# Questions at the Interface: One Binder for a DUF4410 Protein

The target is a DUF4410 domain-containing protein from Planctomycetota.

Target sequence: MNRLCWFIALSLIAISAGCNYDIVTTPHLKTITTKCVCIKPIESENPHVGKVLRDVLEKEFIRKKVEICDPNSATIFIAGSTFLTIRSTGSETKIFIAGTGSFVSSQAIESVSLIAKDKSGEILLTASYDNKEKYSASKLGKEFGSALANKLK

Starting binder sequence: DSELIRLIREFLRASSAEEQKRILMRILRYLIDDEEAGYDDDFKDQLYMALHIVEDEPFSREELAETLASVLKAVIEYQERKEREHVHQ

This is the structural model for those sequences.
């Protein structure tokens, strides 16, 4: 009996300590009756990483049935930035881009900061991702995108 | 014929670097979107990075062909590695 309670308590603590992201909604989010999301370009020290993150977030939103729309039709606008580390993801990769003379580099994202606003600029949601694990944009974006999509449903 | 083989044929037939660039981007998008292939997130990251580098920069026909060959080689090597890991687990 006491070991089971201790195990349950340790499991709850480990789950909380394991979260790489924090998503905070505002009451304004509940006022949005028709949710259609536009993800603006994500600022990054490497523009390609920002583009990958945006693409992966959009794909994850579509998979979770969060509608993606152009800026003229959007009710929710997501914008933000990344901070990159010089550390590699540790991924084994062999894609060579001939004109650049180098293999594709999978830079790890150290952190991401996103803000969702309505058309009038009212904040609907703020989100951050702090990554100690050397995640690529694709891996981070899949996890973070799924969590964001769940908040936007 | 698979969609990938069809796209490779289109790439080989193309007469301009701009056309070959567009077809290479379609090949990369096809690979990224192929959920049945089971590519892990880190390999998909490499495909996405390649897609945007190819999109954003000018390349010659020879450079695009060499890049396509590298992409296809990487896919084959990934699949062979994952099959070995599956058998030994």
């Amino acid at each position: 009996m006491n070991r089971l309670c201790w195990f349950i308590a340790l499991s709850l603590i480990a789950i909380s300590a394991g979260c790489n992201y924090d998503i905070v909604t505002t009451p304004h989010l509940k006022t949005i009756t028709t949710k259609c999301v536009c993800i603006k370009p994500i600022e990054s020290e490497n523009p390609h990483v920002g583009k990958v993150l945006r693409d992966v977030l959009e794909k994850e939103f579509i998979r979770k049935k969060v509608e993606i729309c152009d800026p003229n039709s959007a009710t929710i606008f997501i914008a933000g930035s990344t901070f990159l580390t010089i550390r590699s993801t540790g991924s084994e990769t062999k894609i060579f881009i001939a004109g650049t003379g180098s293999f594709v580099s999978s830079q790890a994202i150290e952190s991401v900061s996103l803000i969702a606003k309505d058309k009038s600029g009212e904040i609907l949601l703020t989100a951050s991702y702090d990554n100690k694990e050397k995640y690529s944009a694709s891996k981070l974006g899949k996890e973070f995108g799924s969590a964001l999509a769940n908040k936007l449903k | 014929d698979s969609e990938l083989i069809r796209l490779i044929r289109e790439f080989l037939r193309a007469s301009s670097a701009e056309e070959q660039k567009r077809i290479l981007m379609r090949i990369l998008r096809y690979l990224i979107d192929d959920e049945e292939a089971g590519y892990d997130d880190d390999f998909k990251d490499q495909l996405y990075m390649a897609l945007h580098i190819v999109e954003d920069e000018p390349f010659s026909r020879e450079e695009l062909a060499e890049t396509l060959a590298s992409v296809l080689k990487a896919v084959i090597e990934y699949q062979e590695r994952k099959e070995r890991e599956h058998v030994h687990q």

Every structure and every binding outcome below is computed; nothing here has been measured.

## Q to T at position 46, E to Q at position 63

Position 46 lies on the binder's third helix and position 63 on its fourth. Is this pair of changes likely to hurt the interaction with the target?

Prediction: no, it should help, and this mutant becomes the running best. Q46 packs against the target's T93 and V104. T46 keeps both, adds I95 and S105, and its side chain hydrogen-bonds to the backbone of S106. Q63 rests on the target's A98 and G99, just as E63 does. A likely reason is that compact threonine offers both a methyl and a hydroxyl here, though the two changes are not tested apart.

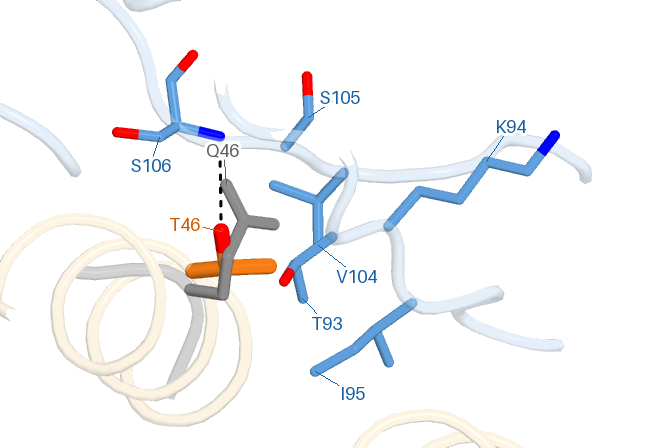
Q to T at position 46, with the old side chain in gray, the new one in orange and the target's residues, including T93, I95, V104 and S106, in blue. Each close-up shows one of several predicted models, with close polar atoms joined by dashes; a bond that most other predictions lack is treated as absent in the text.

## D to L at position 42, L to I at position 47

Both residues sit on the third helix. D42 touches the target's S91 and hydrogen-bonds to S136, while L47 only grazes I95. What is the binding verdict on changing them?

Prediction: unfavorable, with much weaker binding, so the running best stays. L42 loses the hydrogen bond and lies against the target's S106, Q107 and S136, while I47 gains packing on I95. Salt bridges from the binder's R29, D33 and D41 to the target also disappear. Leucine probably suits this serine-rich patch poorly because it cannot hydrogen-bond through its side chain.

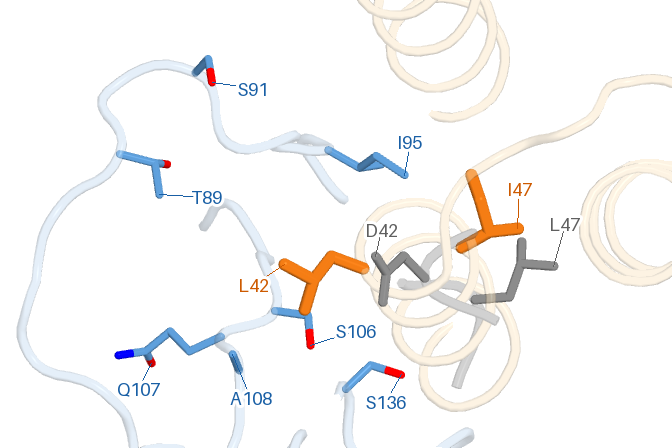
D to L at position 42 and L to I at position 47, near the target's S91, I95, S106, Q107 and S136.

## L to Y at position 47, A to Y at position 50

These third-helix residues both face the target's I95, L47 loosely and A50 more closely. Would you expect two tyrosines to loosen the binder's hold?

Prediction: yes, it loosens by a large margin, and the running best is kept. The tyrosines actually touch more: Y47 packs on I95, and Y50 reaches I95, I97 and V104. Nearby, however, T46 loses its hydrogen bond to the backbone of S106, and D45 loses its backbone hydrogen bond to S138. The inference is that so much added bulk disturbs neighbors that were well placed.

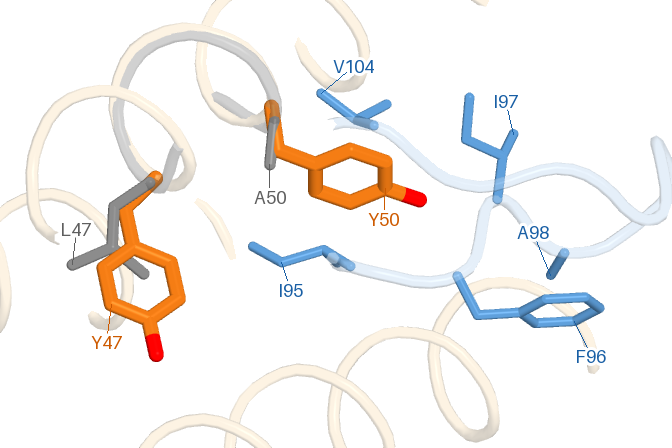
L to Y at position 47 and A to Y at position 50, near the target's I95, I97 and V104.

## D to S at position 45, Q to N at position 63

D45, on the third helix, hydrogen-bonds to the target's S106 and S138 and to the backbone of A137 and S138. Q63, on the fourth, packs on A98 and G99. What is the binding outcome of shortening both?

Prediction: a large reduction, so neither change is carried forward. The binder shifts on the target, and neither S45 nor N63 keeps a steady contact. Serine is smaller than aspartate and uncharged, which may leave it unable to replace D45's network. Since both anchors change together, the blame cannot be divided.

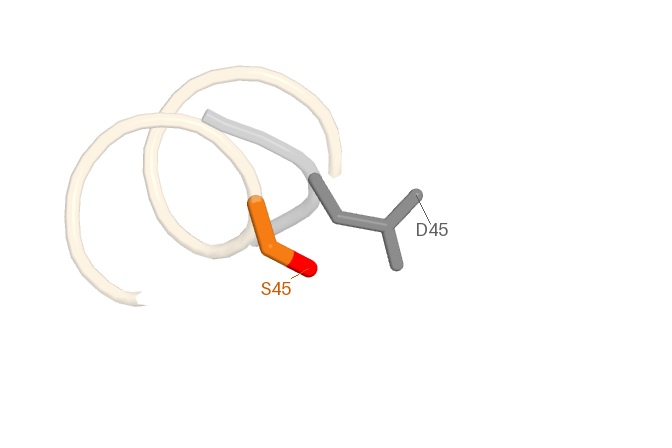
D to S at position 45, with the old binder laid onto the new pose and no target residue close enough to be drawn.

## D to P at position 41, I to Q at position 53

D41 begins the contacts of the third helix, packing on the target's K139 and forming a salt bridge with K142. I53, further along, packs on H48, I97 and V104. True or false: with these changes, the binder no longer binds as well as the running best.

Prediction: true, it binds less well, and the running best remains. P41 still touches K139 but has no charge to pair with K142, a plausible cost. Q53 keeps all its predecessor's contacts and adds T100, so its own contacts offer no clear fault.

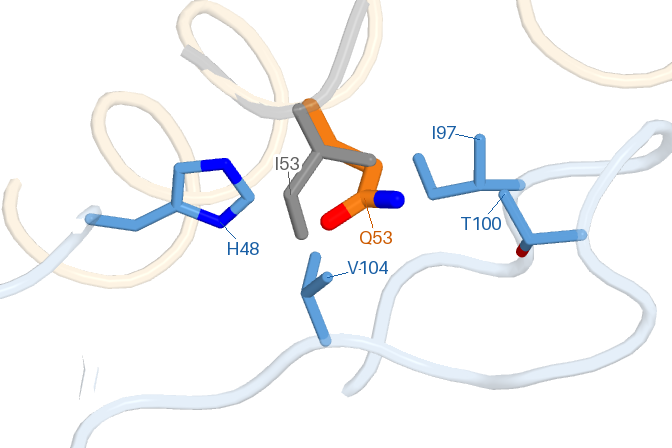
I to Q at position 53, near the target's H48, I97, T100 and V104.

## D to N at position 41, L to N at position 47

Position 41 comes up again, now with a side chain close to aspartate in size but neutral. L47 still only brushes the target's I95. Does this pair raise, lower or preserve binding?

Prediction: it lowers it, and the running best is unchanged. N41 keeps its packing on the target's K139 but loses the salt bridge with K142. N47 grazes I95 much as leucine does. The missing negative charge at 41 is the likelier reason, although the pair is not separated.

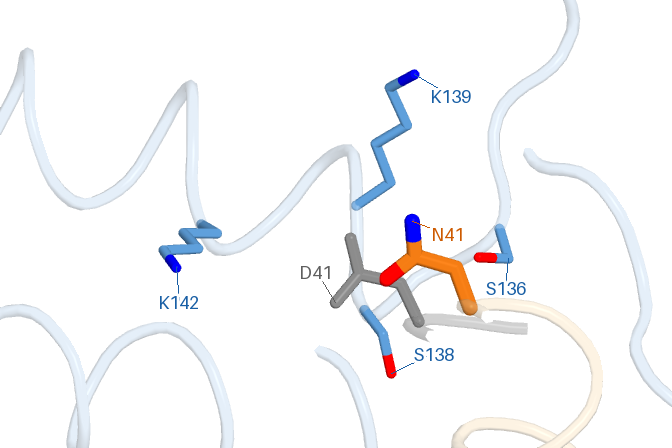
D to N at position 41, near the target's S136, S138, K139 and K142.

## D to E at position 33, D to E at position 56

D33, on the second helix, forms a salt bridge with the target's K59. D56, on the third, pairs with K51 and hydrogen-bonds to H48. Both changes keep the charge and lengthen the side chain. Are they likely to hurt the interaction?

Prediction: yes, they likely hurt it, so both aspartates stay in the running best. E33 has no steady contact with the target. E56 holds its salt bridge with K51 but loses the hydrogen bond to H48. Charge alone is apparently not enough; side-chain length seems to matter too.

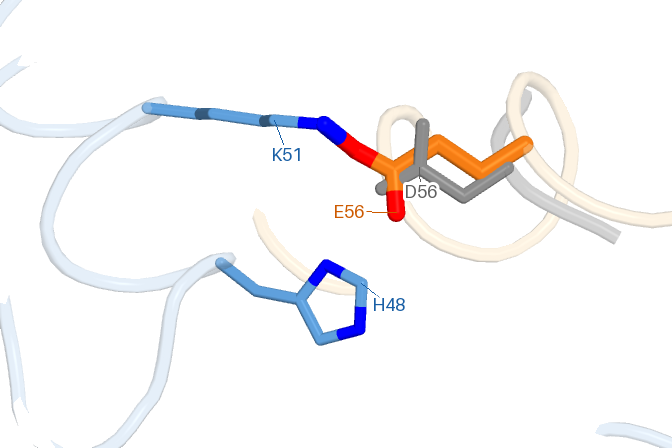
D to E at position 56, near the target's H48 and K51.

## Y to K at position 48, D to Q at position 56

Y48, on the third helix, lies against the target's V52, D55 and V56. D56 is the partner of K51 and H48. What is the verdict on this pair?

Prediction: unfavorable, with weaker binding, and the running best holds. K48 keeps only V52 from the tyrosine's packing, though it gains a hydrogen bond to S138. Q56 barely meets H48 and has no salt bridge with K51. The mutant gives up an aromatic ring and a negative charge at once, and either loss could contribute.

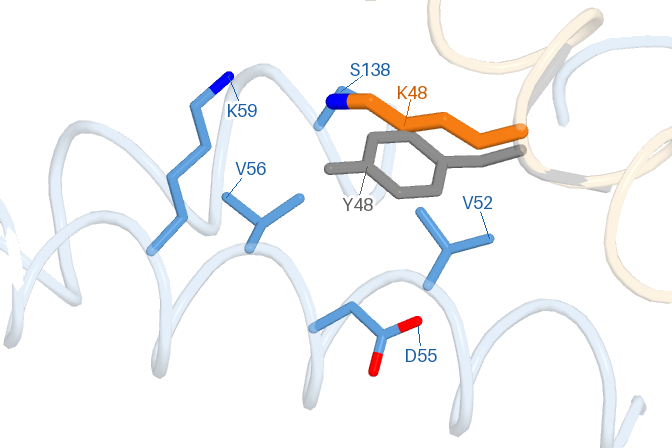
Y to K at position 48, near the target's V52, D55, V56, K59 and S138.

## I to V at position 32, A to L at position 50

I32, on the second helix, only skims the target's K59. A50 packs on I95. Would you expect a trimmed residue at 32 and a larger one at 50 to loosen the hold?

Prediction: yes, it loosens, and alanine stays at 50 in the running best. V32 changes little at the surface. L50 adds I97 and V104 to its contacts, yet the binder's F59 loses T100 and D45 loses its hydrogen bond to the backbone of A137. Crowding from the larger side chain is a possible reason, but the contacts do not settle it.

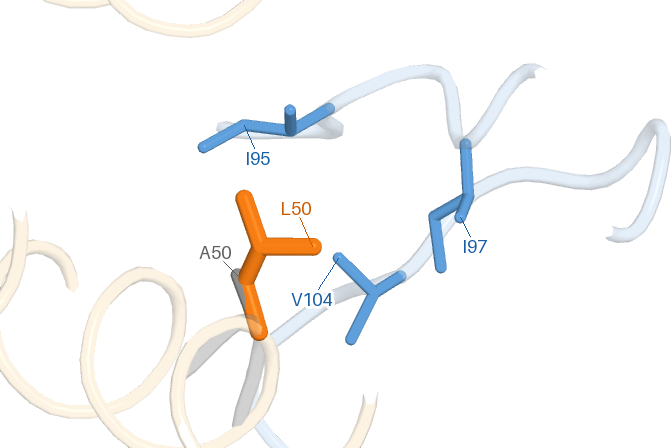
A to L at position 50, near the target's I95, I97 and V104.

## D to L at position 56, F to L at position 59

D56 serves the target's K51 and H48. F59, in the loop after the third helix, packs on I97, G99 and T100. What is the outcome of placing leucine at both?

Prediction: a large reduction, so the running best is retained. L56 barely touches H48 and K51, and L59 keeps only G99. Leucine carries no charge for the lysine and lacks the broad ring of phenylalanine, which together may account for the drop. Their separate shares remain unknown.

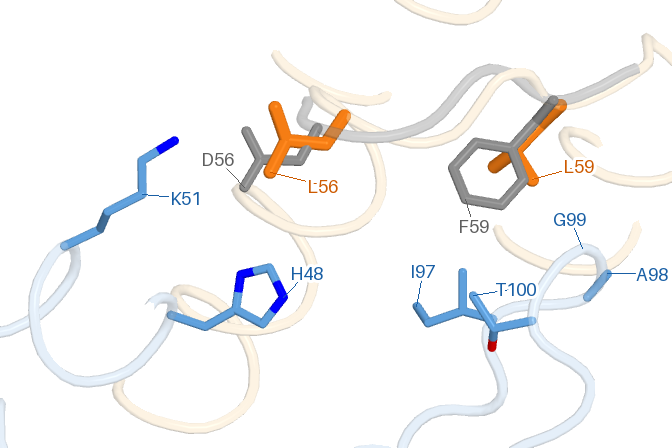
D to L at position 56 and F to L at position 59, near the target's H48, K51, I97, G99 and T100.

## T to P at position 46, Q to N at position 63

T46 packs on the target's T93, I95, V104 and S105 and hydrogen-bonds to the backbone of S106. Q63 covers A98 and G99. True or false: with these changes, the binder no longer binds as well as the running best.

Prediction: true, it binds far less well, and the running best stands. The model cannot place this mutant reliably on the target, so its individual contacts cannot be read. Proline tends to disrupt helices, a reasonable suspicion at 46, but N63 is present too.

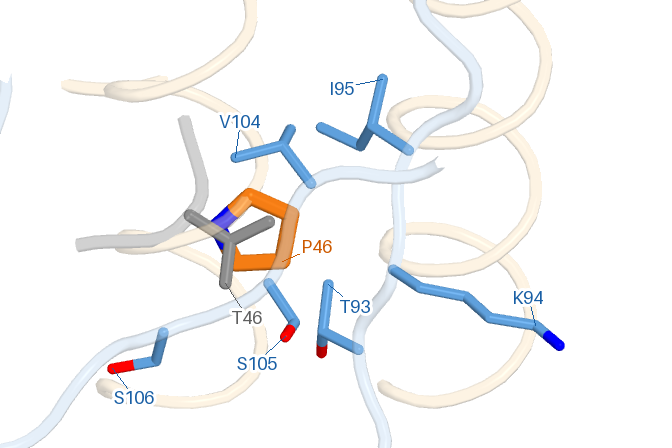
T to P at position 46, with the mutant laid onto the earlier design's pose near the target's T93, I95, V104 and S106.

## H to F at position 52, I to T at position 53

H52, on the third helix, packs on the target's H48, K51 and V52 and hydrogen-bonds to D55. I53 packs on H48, I97 and V104. Does this pair raise, lower or preserve binding?

Prediction: it raises it, and this mutant becomes the new running best. F52 keeps all three packing contacts, and its backbone now hydrogen-bonds to H48. T53 gives up some packing but hydrogen-bonds to H48 and still touches I97. Y48 also picks up a hydrogen bond to D55. An aromatic ring at 52 beside a small polar group at 53 appears to fit, though the two arrive together.

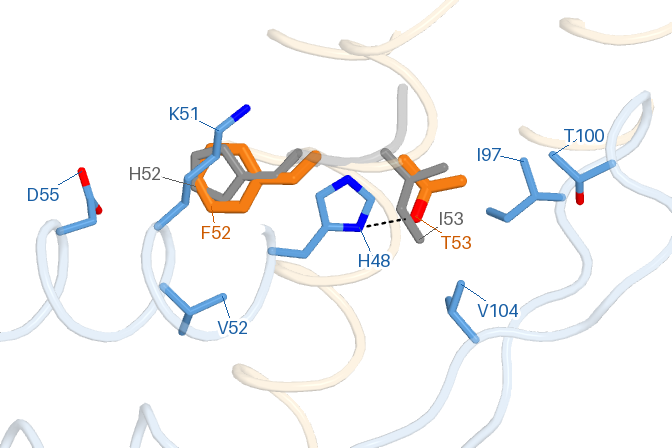
H to F at position 52 and I to T at position 53, near the target's H48, K51, V52, D55 and I97.

## M to T at position 49, R to S at position 81

M49, on the third helix, packs on the target's H48, V49 and V104. R81, far along the fourth, hydrogen-bonds to T93. Is shortening both likely to hurt the interaction?

Prediction: yes, it likely hurts it, so the running best keeps M49 and R81. T49 reaches only V104, and S81 has no steady contact. Both replacements are probably too short to cover the same ground.

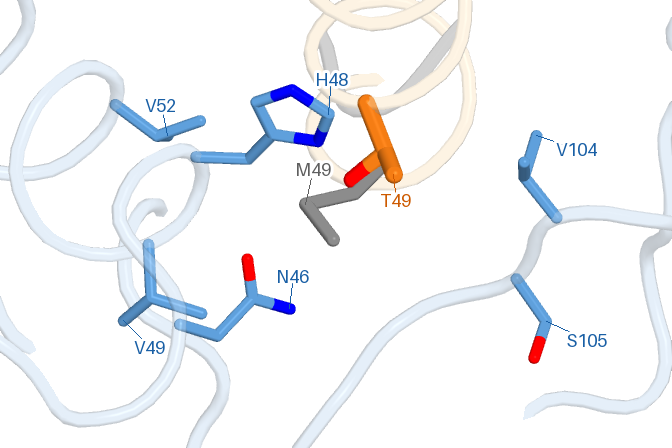
M to T at position 49, near the target's H48, V49, V52 and V104.

## E to I at position 3, T to Q at position 46

E3, on the first helix, has no steady contact with the target. The change at 46 restores the starting residue. What is the verdict?

Prediction: unfavorable, with weaker binding, and T46 remains in the running best. Q46 packs only on the target's T93 and hydrogen-bonds to the backbone of K94, whereas T46 packs on T93, K94, I95 and S105 and hydrogen-bonds to the backbone of S106. The smaller threonine seems to fit better, but I3 may also play a part.

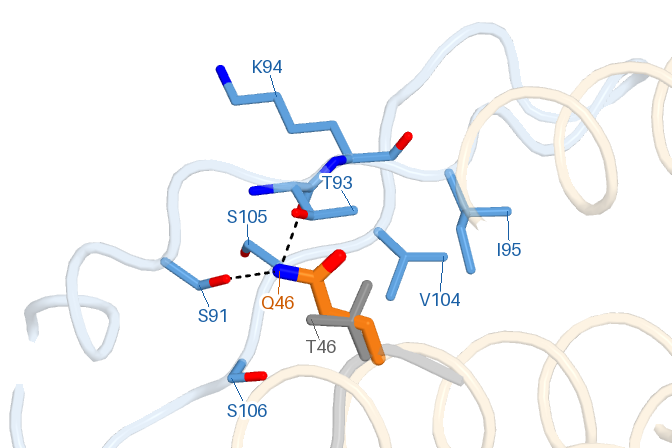
T to Q at position 46, near the target's T93, K94, I95, S105 and S106.

## Y to Q at position 48, F to L at position 52

Y48 now packs on the target's V52, D55 and V56 and hydrogen-bonds to D55 and K59. F52 covers H48, K51 and V52. Would you expect losing both rings to loosen the hold?

Prediction: yes, it loosens, and both aromatics stay in the running best. Q48 keeps V52 and gains a hydrogen bond to S138. L52 keeps H48 and K51 but loses V52 and the backbone hydrogen bond to H48. Less aromatic surface is the simplest explanation.

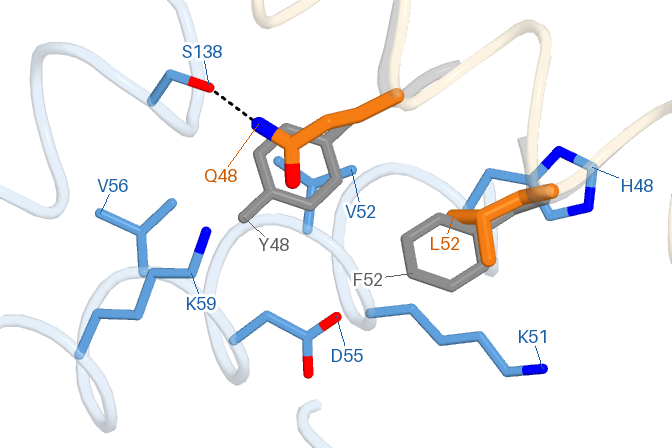
Y to Q at position 48 and F to L at position 52, near the target's H48, K51, V52, D55 and K59.

## V to L at position 54, E to Q at position 66

V54 scarcely meets the target's I97. E66, on the fourth helix, packs on F96 and A98. What is the outcome of this pair?

Prediction: no meaningful shift, and the running best is left as it is. L54 touches I97 as lightly as valine does. Q66 keeps A98 but loses F96. E66 forms no salt bridge with the target, which may be why neutralizing it costs so little.

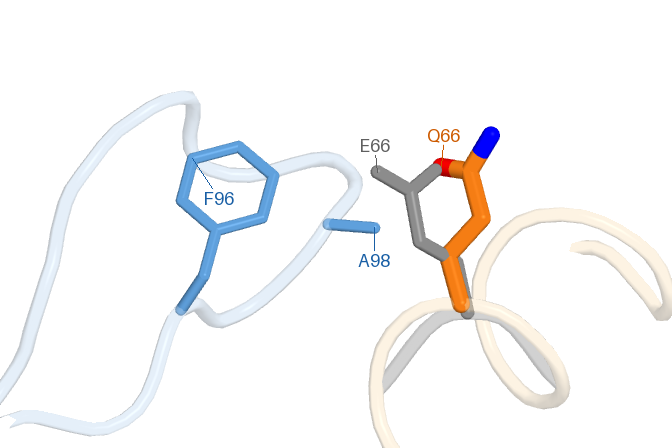
E to Q at position 66, near the target's F96 and A98.

## D to T at position 33, Y to K at position 48

D33 pairs with the target's K59, and Y48 hydrogen-bonds to the same lysine. True or false: with these changes, the binder no longer binds as well as the running best.

Prediction: true, it binds less well, so neither change is adopted. T33 has no steady contact, and K48 keeps only its packing on V52. Replacing a negative charge near K59 and adding a positive one nearby is electrostatically unfavorable, a likely reason for the loss.

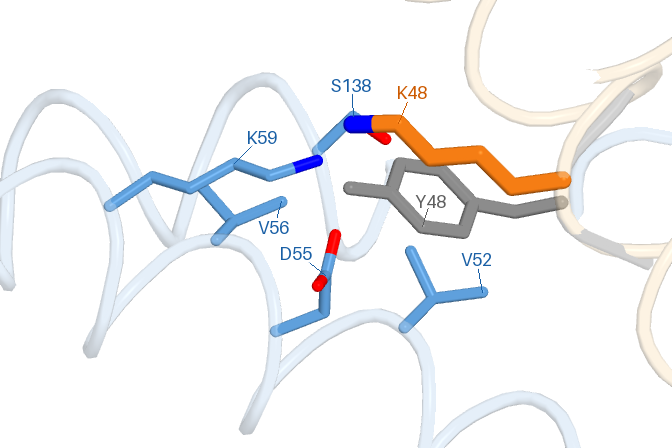
Y to K at position 48, near the target's V52, D55, V56, K59 and S138.

## The overall best

The best design combines T46, Q63, F52 and T53, and is predicted to bind far better than the start.

Final binder sequence: DSELIRLIREFLRASSAEEQKRILMRILRYLIDDEEAGYDDDFKDTLYMALFTVEDEPFSREQLAETLASVLKAVIEYQERKEREHVHQ

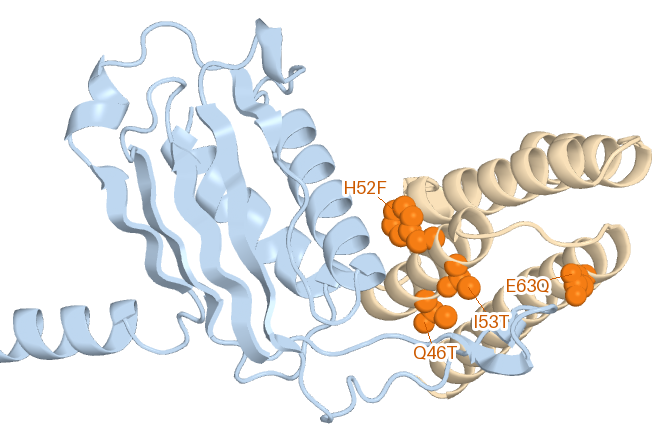
The whole final complex, with the target in pale blue, the binder in pale orange and the side chains that differ from the start as orange spheres.

## What this target wants from a binder

The predictions favor a third helix that does most of the work. Aspartates at 33, 41 and 56 face the target's lysines K59, K142 and K51, and every replacement tried there accompanies weaker predicted binding, even glutamate at 33 and 56. Aspartates at 42 and 45 suit the serines S106, S136 and S138; leucine at 42 and serine at 45 both appear in much weaker mutants.

Aromatic side chains are favored at 48, 52 and 59, where they cover the target's helix or its I97 to T100 stretch. Threonine is favored at 46, methionine at 49 and small alanine at 50. Threonine at 53 is promising, but only alongside F52. At 63, glutamine is the safer choice, since asparagine appears only in much weaker mutants. Position 66 looks tolerant.

What to avoid, on these predictions, is lysine at 48, proline at 46, and bulky residues at 50 even when they add contacts. Because the changes come in pairs, each of these lessons is a lead rather than a proof.